Designing a minibinder against a Salibacter DUF1569 protein

How does a small protein grip a surface where oily side chains lie among charged ones? Covering hydrophobic groups is favorable, but any polar group stripped of water needs a new partner. That is the problem posed by this site, a mix of helices and loops on a DUF1569 domain-containing protein from Salibacter.

Target sequence: MTVDIHNKRKKAIDQLRSLSESAKPVFGIMTPQHMIEHLGETIIMSNGKVELPLMVEESNARATKEKIIDGEAPIPKGVVQPGSDRKLKELRFKSLKEAIDKLEKGLEAFDDYFINNPNSKPMHPIMGNLNHSEWIVFHNKHFKHHFEQFELLK

Starting 90-residue minibinder: MRRRFRFRYGGYRVKFYFDDDKGKFSFEIYDDDDRLLYKLSMDEDKKFSAKSFLKEIDEDVPNNKNPGPLDKEKVKKLFKKALERFFWFL

Predicted starting complex, target first:
């Protein structure tokens, strides 16, 4: 099963809206709202709102891109953010619904960004500069990763 | 919506503030006695650019509110650590 945030966006968003606020992840510690806010934070790296530097050596970024973007490798499970101390971040929104609404607007801004900047290659911190289609591949795999986290793929 | 993030690294306390709706971003470094050693805030039309922050740190001279003895390379290192710990991409 795959997620297609470009051609089947409404289906993906409807699946997220089906989550109970109390749903438990099958890996990691995120609640549904933490996961959705996290997805939104990664979208803003690709829609012109946030420009980050490369955070790994260029050769490592190229290898990761070749495996995950150009190849078939999934995003690895269980990678822990440096410095997290296994603590949940504070939530930004008052409700799961508001977080999903913001995520949907972030995706709309992603589309608008590339309409206005078709040759842009926003930086992915561990994969390097990605063009529009490469960012779509990343987001599809990233959404799939977190959909699996909450058993949203049947 | 705004989000604060803070951590300790190498004898420093680092705070990073991010409000993507207002386009306000700030970065602060404190010592173990909670004395402010460095602060940089930028408003960039609701956008955040790490490149602009790094450039400002590189070009920063006394009039940019840099208290304390931190050299520019340490400030840039702490800034990159803050980004790595604040923005998660997996």
């Amino acid at each position: 099963m795959t997620v297609d945030i470009h051609n089947k966006r409404k289906k993906a968003i409807d699946q997220l809206r089906s989550l109970s606020e109390s749903a438990k992840p099958v890996f990691g510690i995120m609640t549904p709202q933490h996961m959705i806010e996290h997805l939104g934070e990664t979208i803003i790296m690709s829609n012109g709102k946030v420009e980050l530097p490369l955070m790994v050596e260029e050769s490592n970024a190229r290898a990761t891109k070749e495996k995950i973007i150009d190849g078939e490798a999934p995003i690895p499970k269980g990678v822990v953010q440096p410095g997290s101390d296994r603590k949940l971040k504070e939530l930004r929104f008052k409700s799961l619904k508001e977080a999903i609404d913001k995520l949907e607007k972030g995706l709309e801004a992603f589309d608008d960004y590339f309409i206005n900047n078709p040759n842009s290659k926003p930086m992915h911190p561990i994969m390097g500069n990605l063009n529009h289609s490469e960012w779509i591949v990343f987001h599809n795999k990233h959404f799939k990763h977190h959909f699996e986290q909450f058993e949203l793929l049947k | 919506m705004r989000r604060r993030f803070r951590f300790r690294y190498g004898g420093y306390r680092v705070k990073f503030y991010f409000d993507d709706d207002k386009g306000k971003f700030s970065f602060e470094i404190y010592d173990d006695d909670d004395r402010l050693l460095y602060k940089l805030s930028m408003d960039e039309d609701k956008k955040f650019s790490a490149k602009s922050f790094l450039k400002e740190i590189d070009e920063d001279v006394p009039n940019n509110k840099n208290p304390g003895p931190l050299d520019k390379e340490k400030v840039k290192k702490l800034f990159k650590k803050a980004l790595e710990r604040f923005f998660w991409f997996l």

All structures and binding effects here are computed rather than measured. Each mutant is compared with the parent sequence, meaning the best design so far, and mutations always refer to the binder.

1. Problem: If p.Met1Ser and p.Glu84Gln were adopted, would they be worth keeping? Solution: Not especially; predicted binding barely changes. At the binder's N-terminus, Ser1 keeps methionine's contacts with target Arg92 and Phe93 and adds a hydrogen bond to Arg92. In the second helix, Gln84 still touches target Pro82, while gaining contact with Met55 and a backbone hydrogen bond to Gln81. Binder Phe87 loses target Met45, perhaps offsetting these gains. The parent sequence stays.

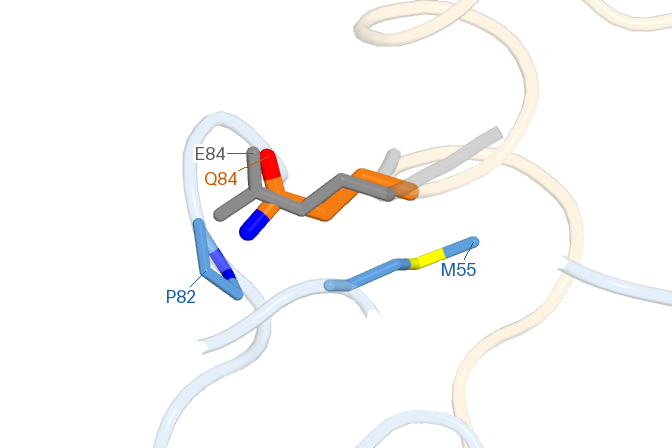
The p.Glu84Gln site, with the old side chain gray, the new one orange, and target Met55 and Pro82 blue. In every panel, a dashed line is a polar contact in that particular model; a bond that most other predictions lack is treated as absent in the text.

2. Problem: After p.Phe48Ile, is the binder predicted to bind more or less avidly? Solution: Far less avidly, the prediction says. The binder's loop residue Phe48 pairs its backbone with target Lys49 and Glu51 and rests against Val50 and Leu52. The mutant cannot be placed reliably, so its contacts are unknown. Beta-branched isoleucine may suit this loop less well than a flat ring, and it is dropped.

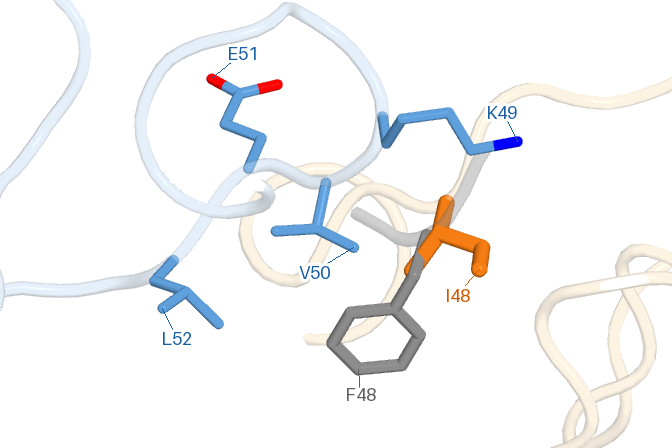
The p.Phe48Ile site beside target Lys49, Val50, Glu51 and Leu52.

3. Problem: Should p.Phe18Leu and p.Ala50Lys go into the affinity-maturation round? Solution: No; they are predicted to undermine binding severely. Phe18, on the binder's second strand, touches target Ile44 and Val50. Ala50, in its first helix, pairs backbones with target Glu51 and sits against Leu52 and Pro53. No trustworthy complex emerges for the mutant. Losing the ring or crowding in a lysine could each be responsible, and neither is kept.

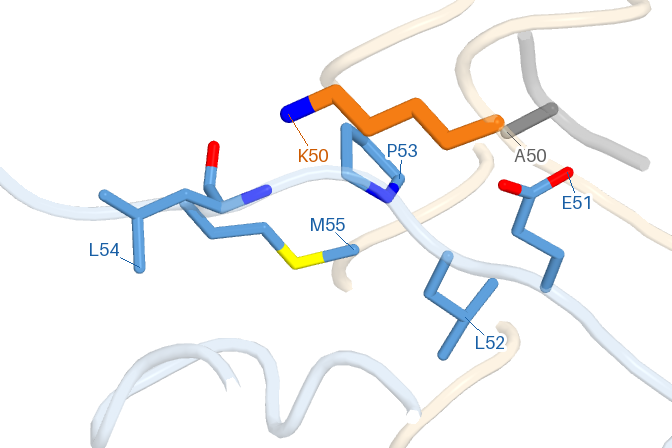
The p.Ala50Lys site, overlaid on the parent's pose, with target Glu51, Leu52 and Pro53.

4. Problem: Is the p.Arg85Leu mutant expected to hold onto the target as well as before? Solution: No, its predicted hold is far poorer. Arg85, in the binder's second helix, makes a backbone hydrogen bond to target Gln81 and touches Gly83. With leucine, the binding arrangement becomes uncertain. A purely oily side chain may be a poor match for this polar target loop, and arginine stays.

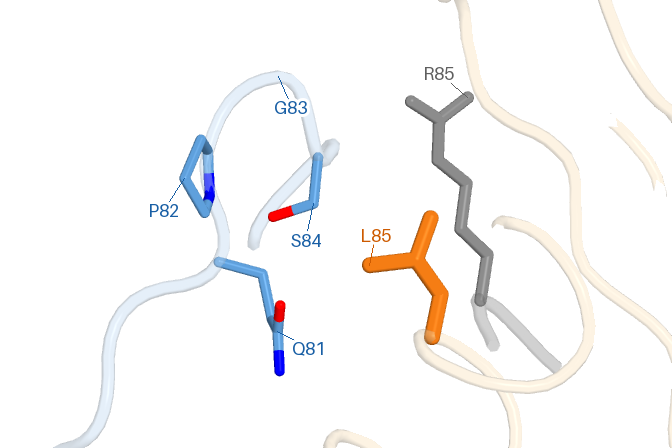
The p.Arg85Leu site with target Gln81, Pro82, Gly83 and Ser84.

5. Problem: Do p.Lys51Arg and p.Leu90Asn weaken or strengthen predicted binding? Solution: Neither; the prediction is steady. In the first helix, Lys51 only grazes target Glu51, whereas Arg51 forms a salt bridge with it. At the binder's C-terminus, Asn90 trades leucine's contacts with target His38, Val79 and Ile126 for hydrogen bonds to His145 and the Pro76 backbone. Polar gains may balance lost packing. The parent sequence is unchanged.

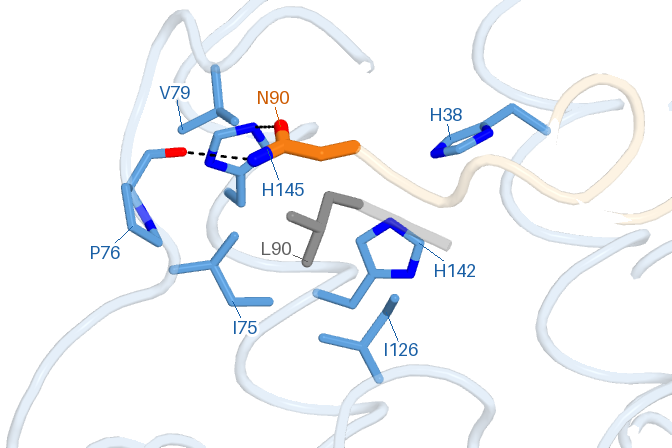
The p.Leu90Asn site with target His38, Pro76, Val79, Ile126 and His145.

6. Problem: Are p.Asp20Asn and p.Lys46Tyr harmful or helpful to the complex? Solution: Harmful, by prediction. Both lie in binder loops. Asn20 still hydrogen-bonds to target Lys49 but lacks aspartate's salt bridge to Arg92, and binder Asp21 loses its bridge to target Lys102. Position 46 hardly reaches target Lys49 with either side chain. Lost negative charge is the likelier cause, though the mutations are not separated. Both are discarded.

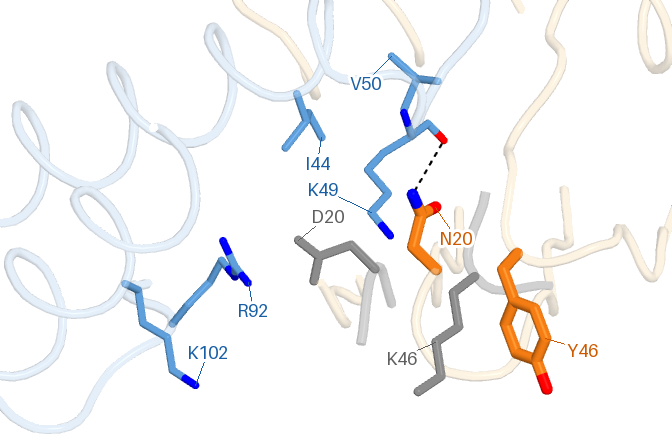
The p.Asp20Asn and p.Lys46Tyr sites with target Lys49, Arg92 and Lys102.

7. Problem: If p.Leu90Phe were adopted, would it be worth keeping? Solution: Not especially; computed binding is about the same. The terminal residue retains its backbone hydrogen bond to target His38 and its contact with Ile126. The ring leaves target Val79 and reaches Ile75, Met127 and Phe138. This hydrophobic patch apparently accepts a larger group without rewarding it here, so leucine stays.

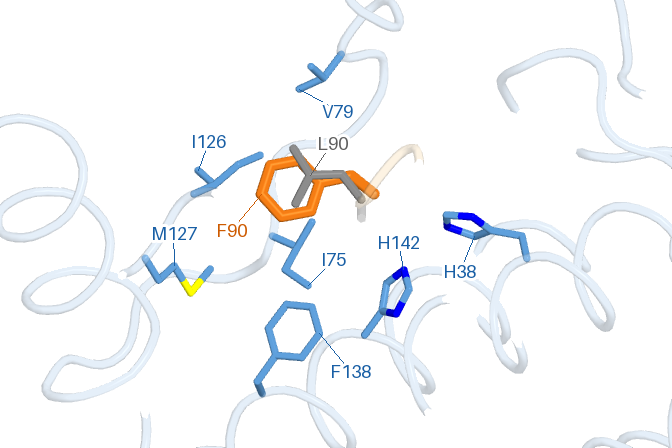
The p.Leu90Phe site with target His38, Ile75, Ile126, Met127 and Phe138.

8. Problem: After p.Arg4Tyr and p.Phe87Met, is modelled binding more or less avid? Solution: Much less avid, by prediction. Arg4, on the binder's first strand, only brushes target Glu90, while Phe87, in its second helix, lies against target Met45, Val50 and Leu52. The mutant has no dependable placement. Removing the ring from that oily cluster is the more plausible cause, but Tyr4 cannot be excluded. Neither mutation is retained.

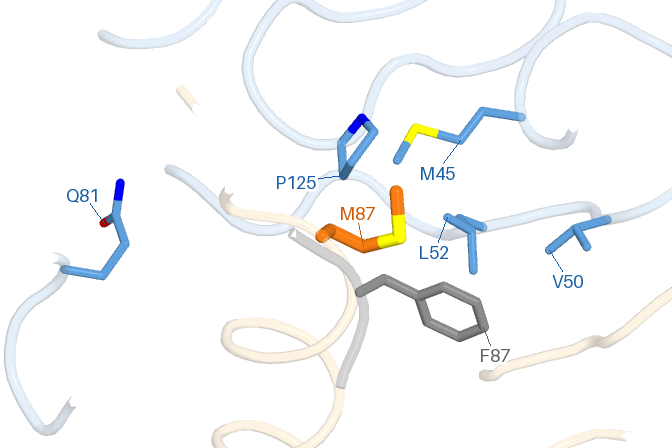
The p.Phe87Met site with target Met45, Val50 and Leu52.

9. Problem: Should p.Ser49Asp go into the affinity-maturation round? Solution: Yes; it is predicted to boost binding. This loop position gives up a hydrogen bond to target Glu51 and simply rests against it, which does not explain the gain. Elsewhere, binder Asp19 and Asp21 gain salt bridges to target Arg92, and binder Arg3 loses both a bridge to target Glu41 and an unfavorable approach to Lys89. The benefit may come from this rearrangement of charges. The mutant becomes the parent sequence.

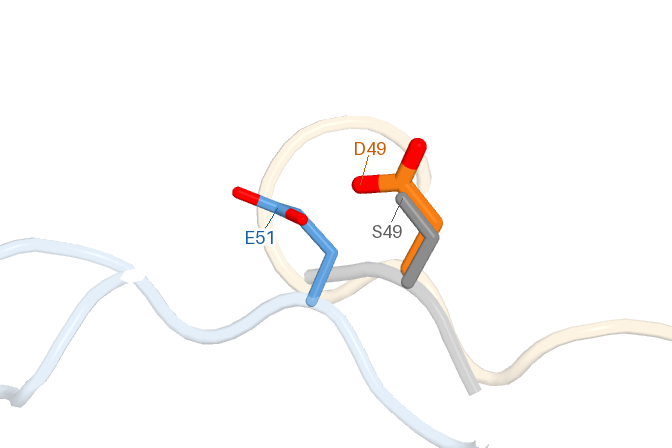
The p.Ser49Asp site beside target Glu51.

10. Problem: Is the p.Arg85Thr mutant expected to hold on as well as its parent? Solution: No, it is predicted to hold on less well. In this parent, binder Arg85 hydrogen-bonds to the backbone of target Gly83 and uses its own backbone to bond to Lys89. Thr85 loses both bonds and only skims the target loop. Threonine's beta branch may sit poorly in the helix, and arginine remains.

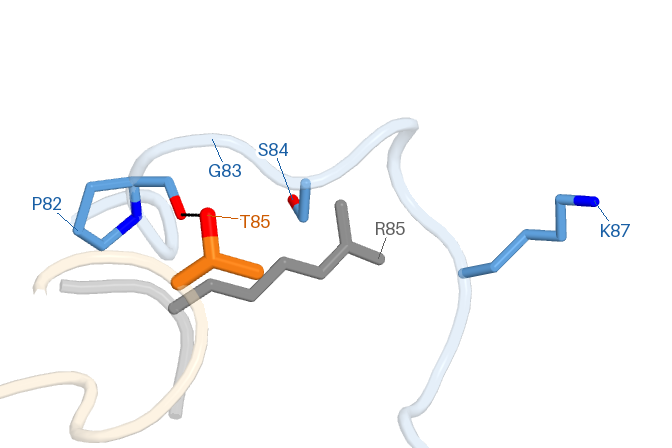
The p.Arg85Thr site with target Pro82, Gly83, Ser84 and Lys87.

11. Problem: Do p.Tyr9Leu, p.Trp88Gly and p.Leu90Phe weaken or strengthen predicted binding? Solution: They strengthen it in the model. Position 9, on the first strand, has no lasting target contact either way. In the binder's tail, Gly88 gives up tryptophan's packing against target Met30, His38, Gln81 and Pro82. Phe90 keeps target Ile75 and Ile126, swaps Val79 for His124 and Phe138, and adds a backbone hydrogen bond to His142. Binder Phe89 gains one to target His124. Since p.Leu90Phe alone is neutral in an earlier parent, glycine's flexibility may help the tail settle, but no single mutation can be credited. All three carry forward.

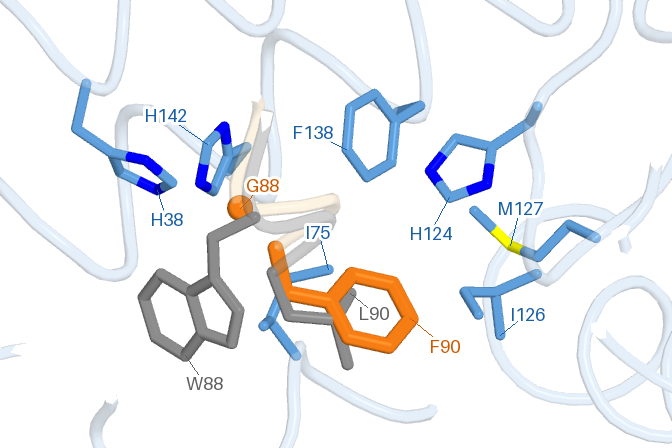
The p.Leu90Phe and p.Trp88Gly sites with target His38, Ile75, His124, Ile126, Phe138 and His142.

12. Problem: Are p.Glu44Ser, p.Lys47Val and p.Phe48Ile harmful or helpful to the complex? Solution: Very harmful, by prediction. Among these binder loop residues, Glu44 has no steady target partner, Lys47 touches target Val50, and Phe48 pairs backbones with target Lys49 and Glu51. The mutant's position on the target is unresolved. Given its effect alone in mutant 2, p.Phe48Ile probably suffices to explain the loss. The parent sequence stands.

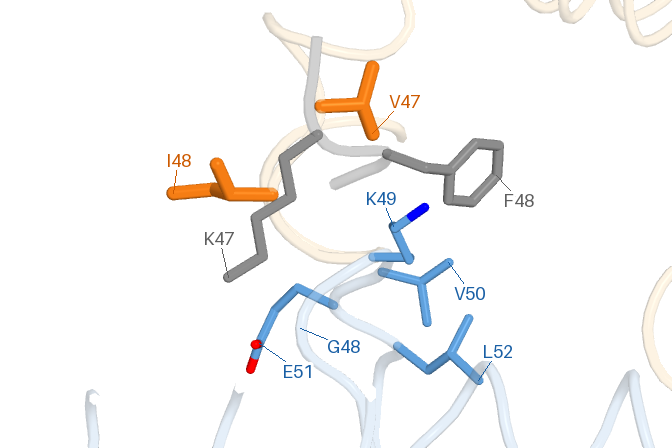
The p.Phe48Ile and p.Lys47Val sites, overlaid on the parent's pose, with target Lys49, Val50 and Glu51.

13. Problem: If p.Met1Ser and p.Lys51Asn were adopted, would they be worth keeping? Solution: Yes, predicted binding improves. Neither Met1 nor Ser1 now contacts the target consistently, and Asn51, in the first helix, touches target Pro53 just as lysine does. Binder Phe87 loses contact with target Glu41. These contacts do not explain the improvement. Both mutations join the parent sequence.

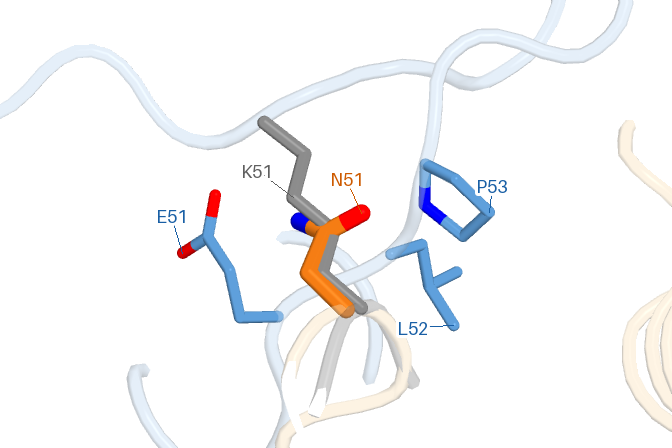
The p.Lys51Asn site with target Glu51, Leu52 and Pro53.

14. Problem: After p.Arg8Lys and p.Arg85Asn, is modelled binding more or less avid? Solution: Apparently neither; the prediction looks unchanged. Position 8, on the first strand, makes no steady target contact before or after. Binder Asn85 loses arginine's salt bridge to target Asp85 but keeps the backbone hydrogen bond to Lys89. Threonine loses that bond in mutant 10, suggesting that it matters more than the charge. The parent sequence stays.

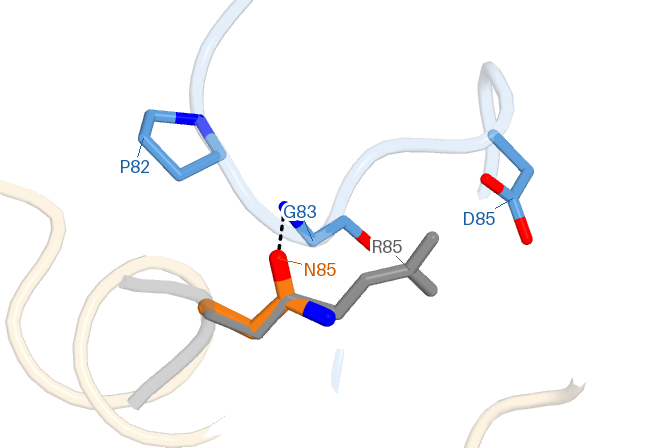
The p.Arg85Asn site with target Pro82, Gly83 and Asp85.

15. Problem: Should p.Ala50Met and p.Arg85Asn go into the affinity-maturation round? Solution: No; they are expected to undermine binding. Binder Met50 keeps alanine's backbone pairing with target Glu51 and contact with Leu52, and adds packing against Val50 and Glu51. However, binder Phe18 loses target Val50, binder Phe87 loses target Ile44, and Asn85 lacks the bond to target Lys89. Because mutant 14 tolerates Asn85, methionine's bulk may be displacing its neighbors. Neither mutation is kept.

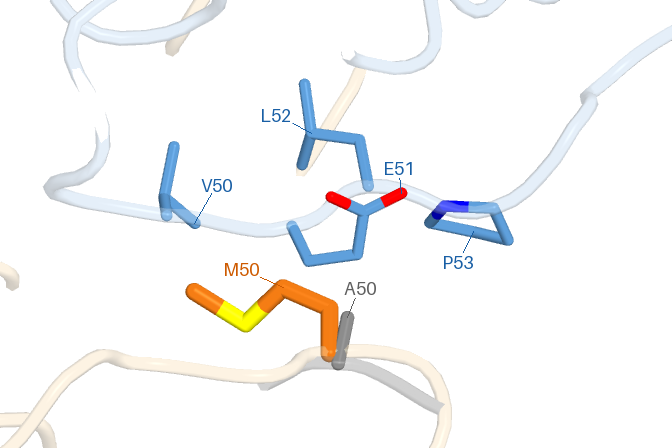
The p.Ala50Met site with target Val50, Glu51, Leu52 and Pro53.

The best design overall is mutant 13, carrying p.Met1Ser, p.Tyr9Leu, p.Ser49Asp, p.Lys51Asn, p.Trp88Gly and p.Leu90Phe. It is predicted to bind far better than the starting design, with a confidently modelled interface.

Final sequence: SRRRFRFRLGGYRVKFYFDDDKGKFSFEIYDDDDRLLYKLSMDEDKKFDANSFLKEIDEDVPNNKNPGPLDKEKVKKLFKKALERFFGFF

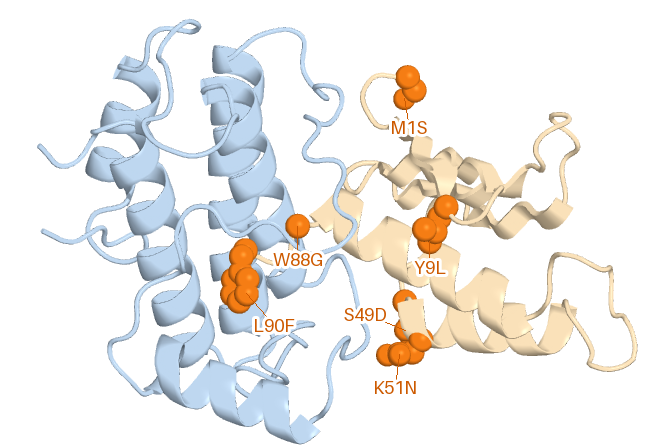
The whole final complex, with the target pale blue, the binder pale orange, and side chains that differ from the start as orange spheres.

The predictions favor a binder that pairs its backbone with target Lys49 and Glu51, using an aromatic Phe48 and a small Ala50, with aspartate between them. Binder Phe18, Leu83 and Phe87 cover the neighboring hydrophobic surface around target Val50 and Leu52. An acidic run, binder Asp19 to Asp21, meets target Arg92 and Lys102. The favored tail follows Gly88 with Phe89 and Phe90, whose rings gather around target Ile126, although position 90 tolerates other side chains.

The predictions argue against isoleucine at binder position 48 and against leucine or threonine at 85, where arginine or sometimes asparagine preserves the backbone bond to target Lys89. Less firmly, because the evidence comes from combined mutations, they discourage long side chains at 50, removing the charge at 20, and giving up the rings at 18 and 87.